# Fitting a nanobody to DsrE

Let's begin with a tryptophan. It sits on a helix of our target, the sulfur reduction protein DsrE from Euzebya, in a site that also offers a histidine, leucines and lysines.

Here is the target: MRTTVLLSAGDCWPLHLSALLSQKGEEVTVVLLDRGADLARPAHPSNDRVATALAAGAAVLVDTDALRRRGIPPTAVADGIKPTDIPSVGDLLVDATDKAVWL

And here is the starting nanobody: QVQLQESGGGLVQAGGSLRLSCAASGYTSSILMRAWYRQAPGKEREFVAAIFWDGAIYYADSVKGRFTISRDNAKNTVYLQMNSLKPEDTAVYYCAALDEDGRLLSEYWGQGTQVTVSS

Structure prediction before any mutation:
């Protein structure tokens, strides 16, 4: 099961969900969009939740346009989080996703 | 299929307390998370609190320290204890469940339960 979690509201609980699904054997990709891009900062209070999802085997991507709108330089993105953009997320959803959740 | 029913809303003065209940019936064995959301007039629904099947608990920053989510698995019921209520907590409160497919079961929100906090 290839699962994509679109995280746009900025709450951190979807990272816990992503870790649980990865531990159950799903292939999980988290995409940080809009307010979710704040979770990409290493100083964010919930940074340990990002690290937990990565350790459980989830991929974590951040929309670089969302980073720019929120004033987060690409050099201030936590280790393990990879850049993406909206067209690439569209390709992910069409080509490599069995289920998607937007939170 | 799962059905959720909210109760416990009402009118309360600022600084007061209320306890909301969310009873679940139907097929609940695939539920990963139970949550509370709220919606004030003219605003989008916002997350309030969640409890996962493994016991992990999350709160929105605006309610942290004032609200407590809990559950009674024997009754299939989730509670939201709301203390130190403020006028900005005024909203219709909805409960939700998230299944293992990642869908919020409350996407067919019924009436919810109204909470009104007066000054």
């Amino acid at each position: 099961m290839r699962t994509t979690v679109l995280l746009s509201a900025g709450d951190c609980w979807p990272l816990h969900l992503s870790a649980l699904l990865s531990q159950k054997g799903e292939e999980v990709t988290v995409v940080l969009l809009d307010r979710g891009a704040d979770l990409a900062r290493p100083a964010h209070p919930s940074n340990d939740r990002v690290a937990t999802a990565l350790a459980a085997g989830a991929a974590v991507l951040v929309d670089t346009d969302a980073l720019r709108r929120r004033g987060i330089p690409p050099t201030a993105v936590a280790d393990g989080i990879k850049p993406t953009d909206i067209p690439s997320v569209g390709d992910l959803l069409v080509d490599a996703t069995d289920k998607a959740v937007w939170l | 299929q799962v059905q959720l029913q909210e109760s416990g809303g009402g009118l309360v003065q600022a600084g007061g307390s209320l306890r909301l209940s969310c009873a679940a019936s139907g097929y609940t064995s695939s539920i990963l998370m139970r949550a509370w959301y709220r919606q004030a007039p003219g605003k989008e629904r916002e997350f309030v609190a969640a409890i996962f099947w493994d016991g992990a608990i999350y709160y929105a920053d605006s309610v942290k320290g004032r609200f407590t989510i809990s559950r009674d698995n024997a009754k299939n019921t989730v509670y939201l204890q709301m203390n130190s209520l403020k006028p900005e907590d005024t909203a219709v409160y909805y409960c939700a469940a998230l299944d293992e497919d990642g869908r919020l079961l409350s996407e067919y929100w019924g009436q919810g339960t109204q909470v009104t906090v007066s000054s």

Numbering runs sequentially along each chain, without an antibody scheme. Every structure and every effect on binding here is computed, and none has been measured.

At the start, the binder's M33, F47, F52 and Y58 gather around that tryptophan, target W13, while CDR3 reaches target L17, K99 and L103. Each mutant is made from the running best and compared with it.

## 1. Y58F

Binder Y58, in CDR2, lies against target C12, W13, H16 and R49 and hydrogen bonds to H16. Removing its hydroxyl is computed to be favorable, and Y58F joins the running best. Phenylalanine keeps the same neighbors without the hydrogen bond, which may not have repaid the cost of taking a hydroxyl out of water.

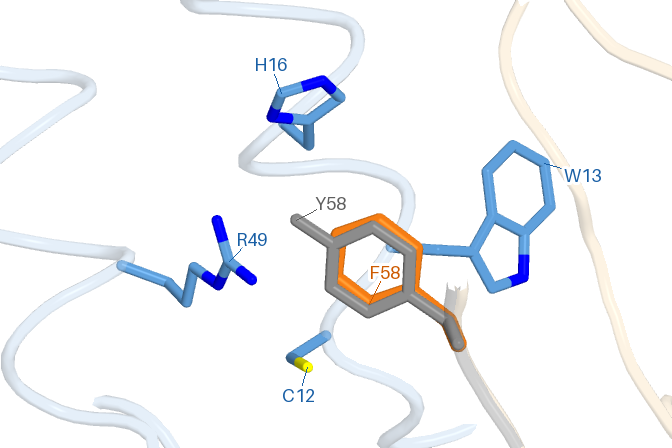
Y58F beside target C12, W13, H16 and R49, with the old side chain gray, the new one orange and target residues blue. Dashes in these pictures mark polar contacts in a single prediction; the text goes by what most predictions agree on, which may be fewer bonds.

## 2. F58V

Now valine replaces that ring among target C12, W13, H16 and R49. The mutant ranks worse. Valine reaches only W13 and H16, so it is probably too short for this surface.

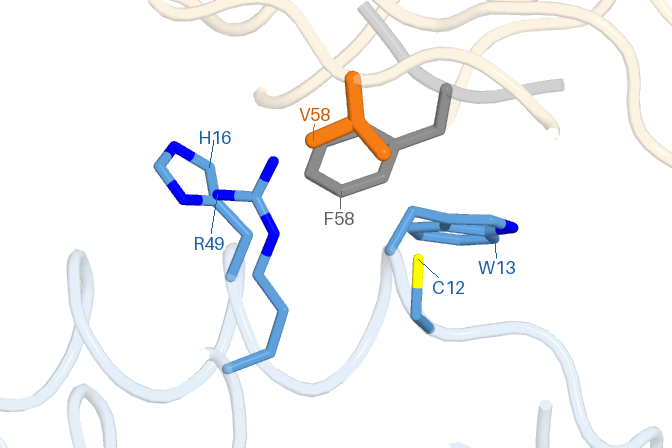
F58V with target C12, W13, H16 and R49.

## 3. F58L

What about the longer leucine in place of the same ring? This is expected to reduce affinity. Leucine meets only target W13, and binder F47, D54 and L98 lose their contacts with target D11, H16 and L17, respectively. A flat ring seems to matter beyond simple hydrophobicity.

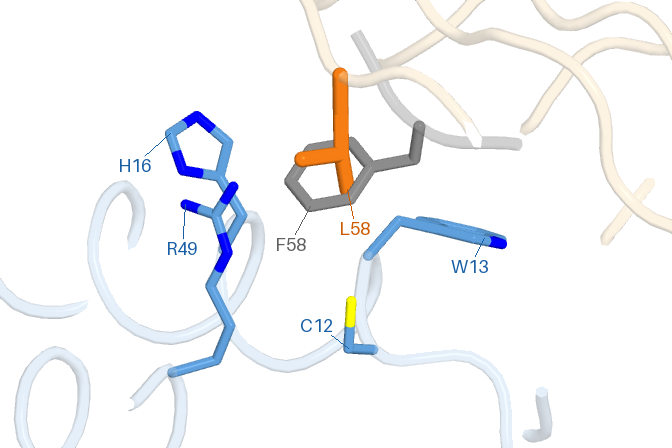
F58L with target C12, W13, H16 and R49.

## 4. F52A

Binder F52, also in CDR2, covers target W13, H16, L17 and L20. Trimming it to alanine is computed to be unfavorable. Alanine only grazes H16 and L20. Binder L32 picks up target L17 and L21, and binder W53 picks up L20, apparently without making up for the ring.

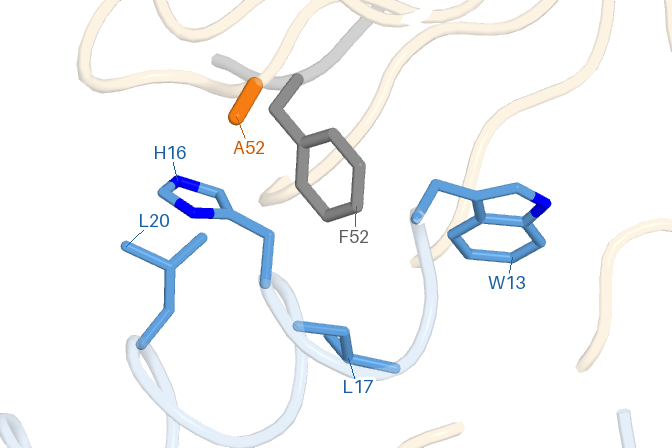
F52A with target W13, H16, L17 and L20.

## 5. D54L

Nearby, binder D54 hydrogen bonds to target H16. With leucine there, the design ranks worse. Leucine cannot form that bond and finds no lasting contact, which suggests that the polar partner is useful.

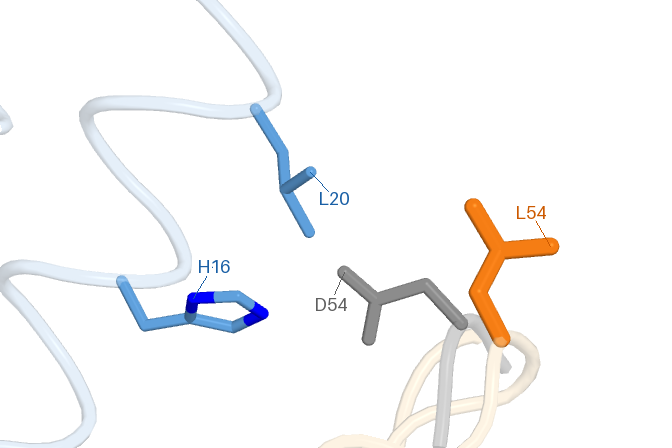
D54L with target H16 and L20.

## 6. F58W

Back at binder F58, tryptophan enlarges the ring facing target C12, W13, H16 and R49. This mutant ranks far worse. The modeling yields no reliable arrangement of the complex, so crowding by the larger ring is only a guess.

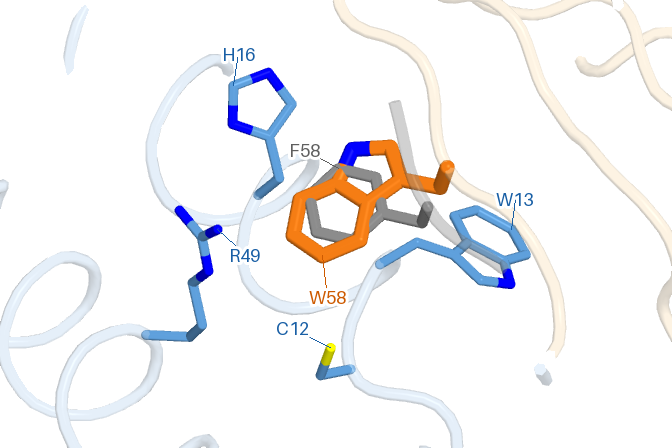
F58W with target C12, W13, H16 and R49.

## 7. D101Y

In CDR3, binder D101 hydrogen bonds through its backbone to target K99. Substituting tyrosine leaves the ranking essentially unchanged, so D101 stays. Tyrosine skims target K99 and V101, and binder E100 loses a salt bridge to target K24. The contacts don't explain why this costs so little.

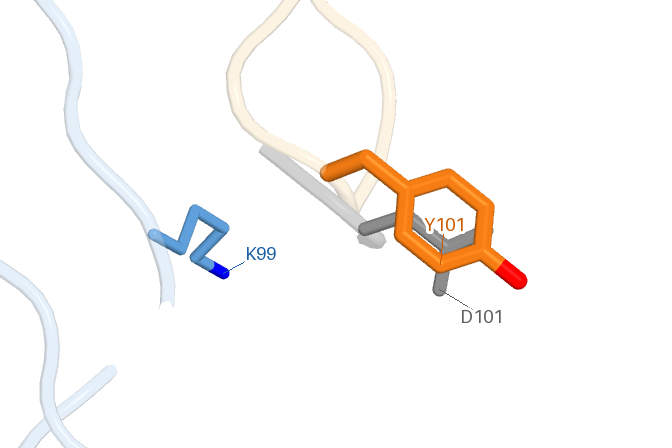
D101Y with target K99.

## 8. F52Y

Next, a hydroxyl is added to binder F52, the ring over target W13, H16, L17 and L20. The substitution is expected to reduce affinity. Tyrosine hydrogen bonds to the backbone of W13 and L17 and still rests on H16, L17 and L20, while binder L104 gains contact with target L103. Burying a hydroxyl and giving up packing against W13 may outweigh those gains.

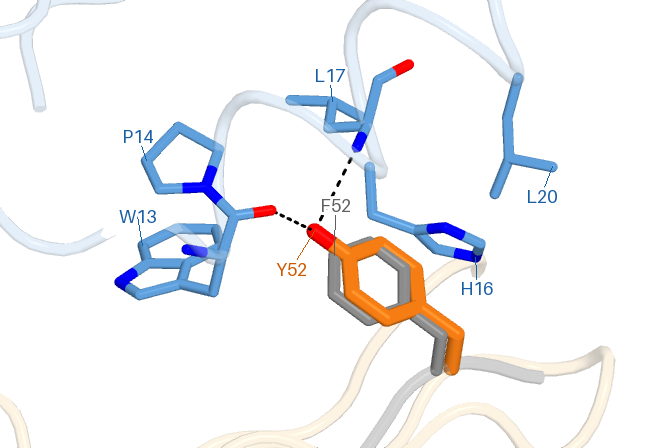
F52Y with target W13, P14, H16, L17 and L20.

## 9. G102E

Binder G102, in CDR3, just brushes target K99 and V101. With glutamate here, the mutant ranks far better and becomes the running best. Glutamate itself makes only glancing contact with target M1 and K99. However, binder E100 gains a salt bridge to K99, though it also nears the like-charged target E26, and binder D54 settles against target L20. Perhaps the added charge suits the nearby lysine, or replacing flexible glycine steadies the loop.

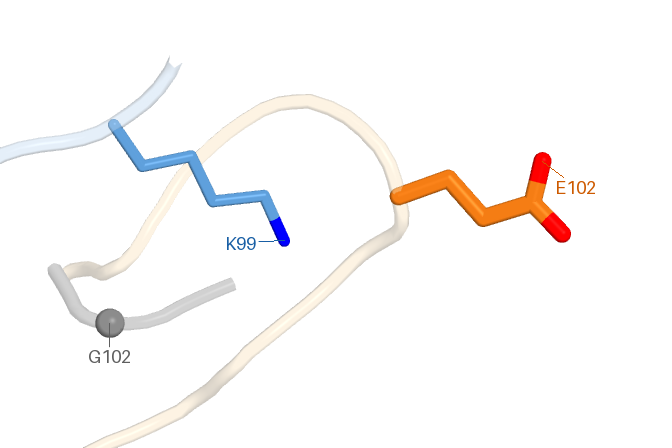
G102E near target K99, with the old binder laid onto the new pose.

## 10. L104I

Further along CDR3, L104 lightly touches target K99. Changing it to isoleucine is computed to be unfavorable. Isoleucine holds no stable contact. Binder E100 and R103 gain contacts with target L21 and M1, respectively, but binder D54 leaves target L20. Branching nearer the backbone may shift how the binder sits.

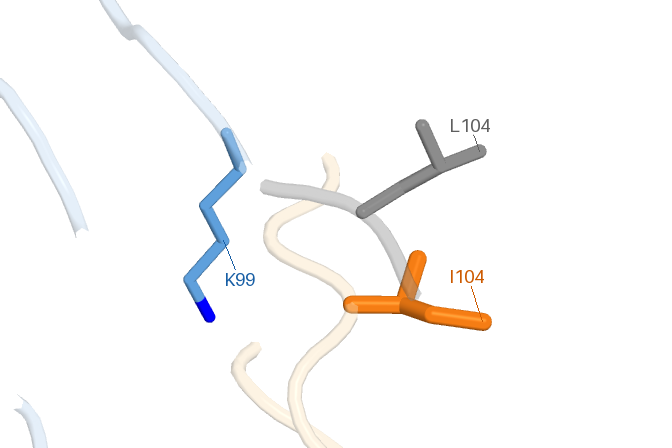
L104I with target K99.

## 11. E107L

Binder E107, late in CDR3, scarcely reaches target L103. Leucine in its place is expected to enhance affinity, and we carry it forward. It nestles against L103, plausibly because a nonpolar side chain suits that neighbor better than a charged one.

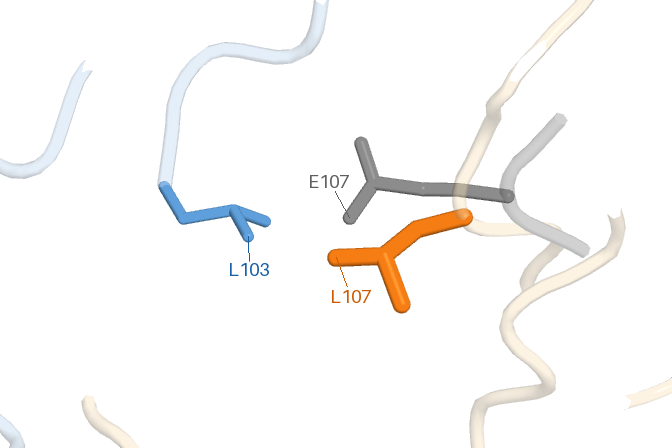
E107L with target L103.

## 12. L98F

At the start of CDR3, L98 rests on target L17. The phenylalanine mutant ranks worse. Yet its ring touches target W13, L17, V101 and L103, binder Y37 gains a hydrogen bond to W13, and binder E100 meets target L21. These contacts don't explain the result, though the bulk may strain the fit.

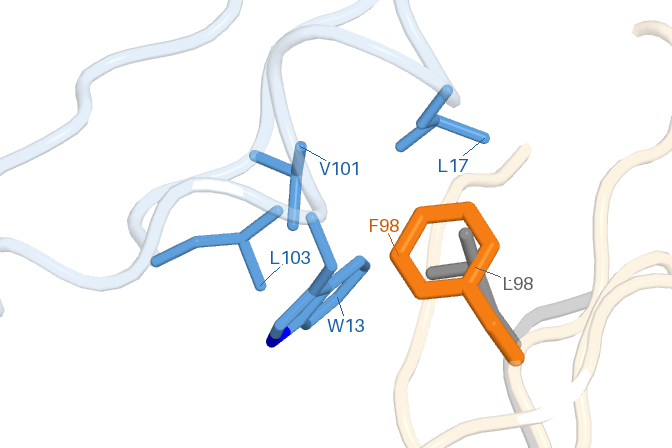
L98F with target W13, L17, V101 and L103.

## 13. F58S

Small, polar serine now replaces binder F58 against target C12, W13, H16 and R49. This is computed to be strongly unfavorable. Serine merely grazes R49, binder D54 loses its bond to H16, and binder L105 leaves target K99. New contacts from binder Y37 to target W13 and binder W53 to target K24 apparently cannot replace the ring.

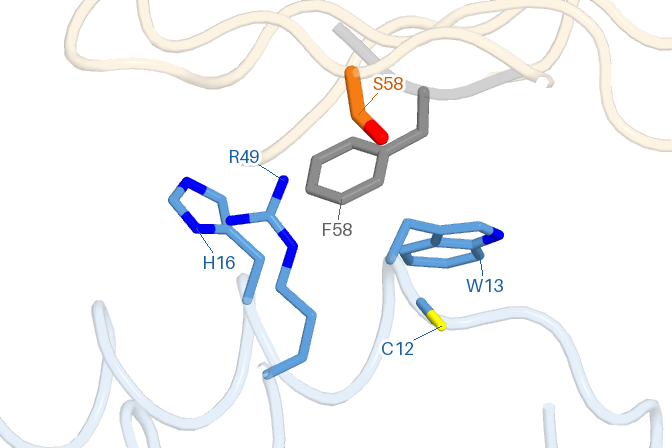
F58S with target C12, W13, H16 and R49.

## 14. D54L

We revisit D54L with G102E and E107L in place, where binder D54 both bonds to target H16 and leans on L20. This time the mutant ranks far worse. Leucine keeps only a faint touch on L20, again pointing to the value of the hydrogen bond.

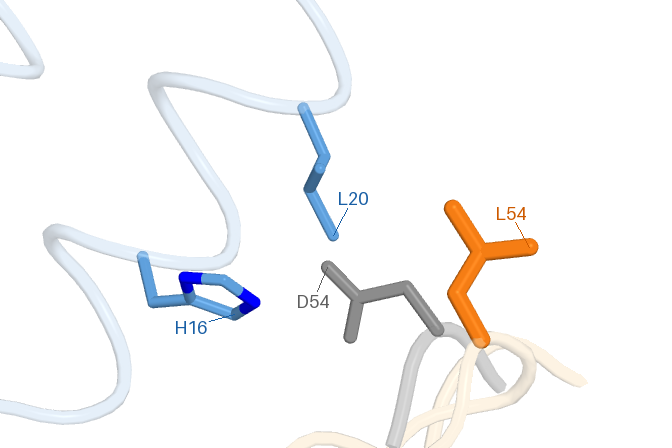
D54L with target H16 and L20.

## 15. L98A

Suppose binder L98, lying on target L17, shrinks to alanine. That is expected to reduce affinity sharply. Alanine makes no persistent contact, and binder L107 comes off target L103, although binder L32 reaches L17. Leucine may both fill space and help position CDR3.

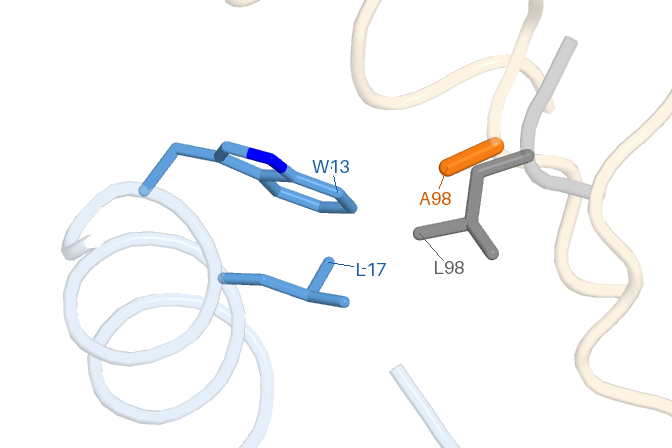
L98A with target W13 and L17.

## 16. L98V

Valine is a smaller cut to the same leucine over target L17. The design ranks worse. Valine touches target W13 and L17, binder L32 also meets L17, and binder Y37 bonds to W13. The contacts alone don't account for this, but the variants together suggest that leucine's shape fits best.

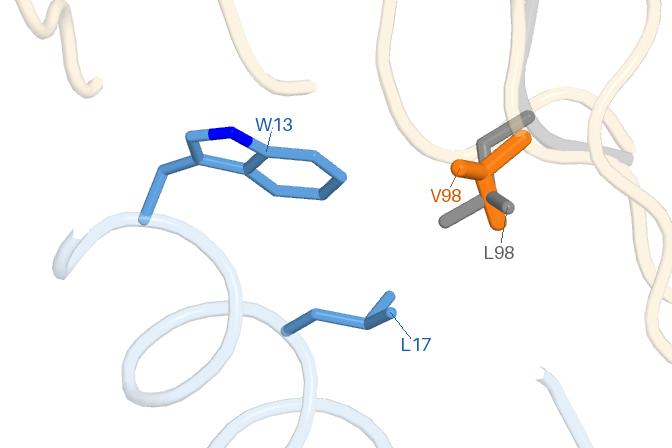
L98V with target W13 and L17.

## 17. E102D

Binder E102 sits at the fringe of target M1 and K99. Shortening it to aspartate is computed to be about neutral, so E102 stays. Aspartate keeps those light touches, while binder E100 gains target L21 and binder L105 loses K99. Either acid seems to serve, so exact length probably matters little.

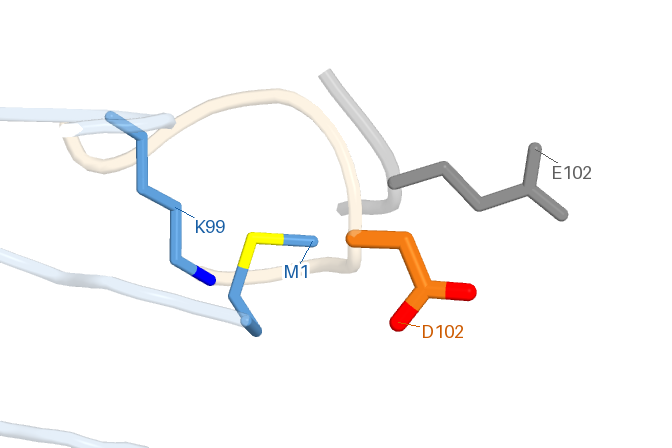
E102D with target M1 and K99.

## What this target wants

The overall best carries Y58F, G102E and E107L, ranks far better than the start, and has a confidently predicted interface.

Here is its sequence: QVQLQESGGGLVQAGGSLRLSCAASGYTSSILMRAWYRQAPGKEREFVAAIFWDGAIFYADSVKGRFTISRDNAKNTVYLQMNSLKPEDTAVYYCAALDEDERLLSLYWGQGTQVTVSS

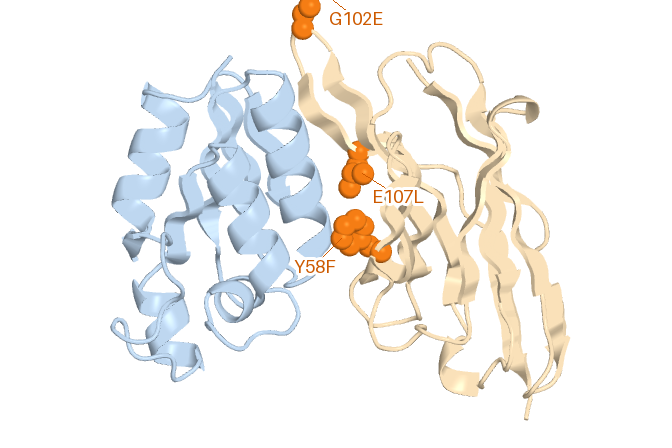
The final complex, with the target pale blue, the binder pale orange and side chains that differ from the start as orange spheres.

The predictions favor phenylalanine at binder positions 52 and 58, covering the helix around target W13 and H16, with D54 hydrogen bonding to H16 and L98 resting on target L17. They also favor an acidic residue over glycine at binder position 102, and leucine at 107 against target L103.

Other modeled contacts are untested by substitution. Binder M33 and F47 lie on target W13, binder E44 pairs with target R35, and binder E100 pairs with target K24 and K99.

In the binder, the predictions argue against shrinking either phenylalanine or adding a hydroxyl to it, against tryptophan at 58, leucine at 54 and isoleucine at 104, and against resizing L98. On this surface, they appear to reward a well-fitting side chain more than extra contacts.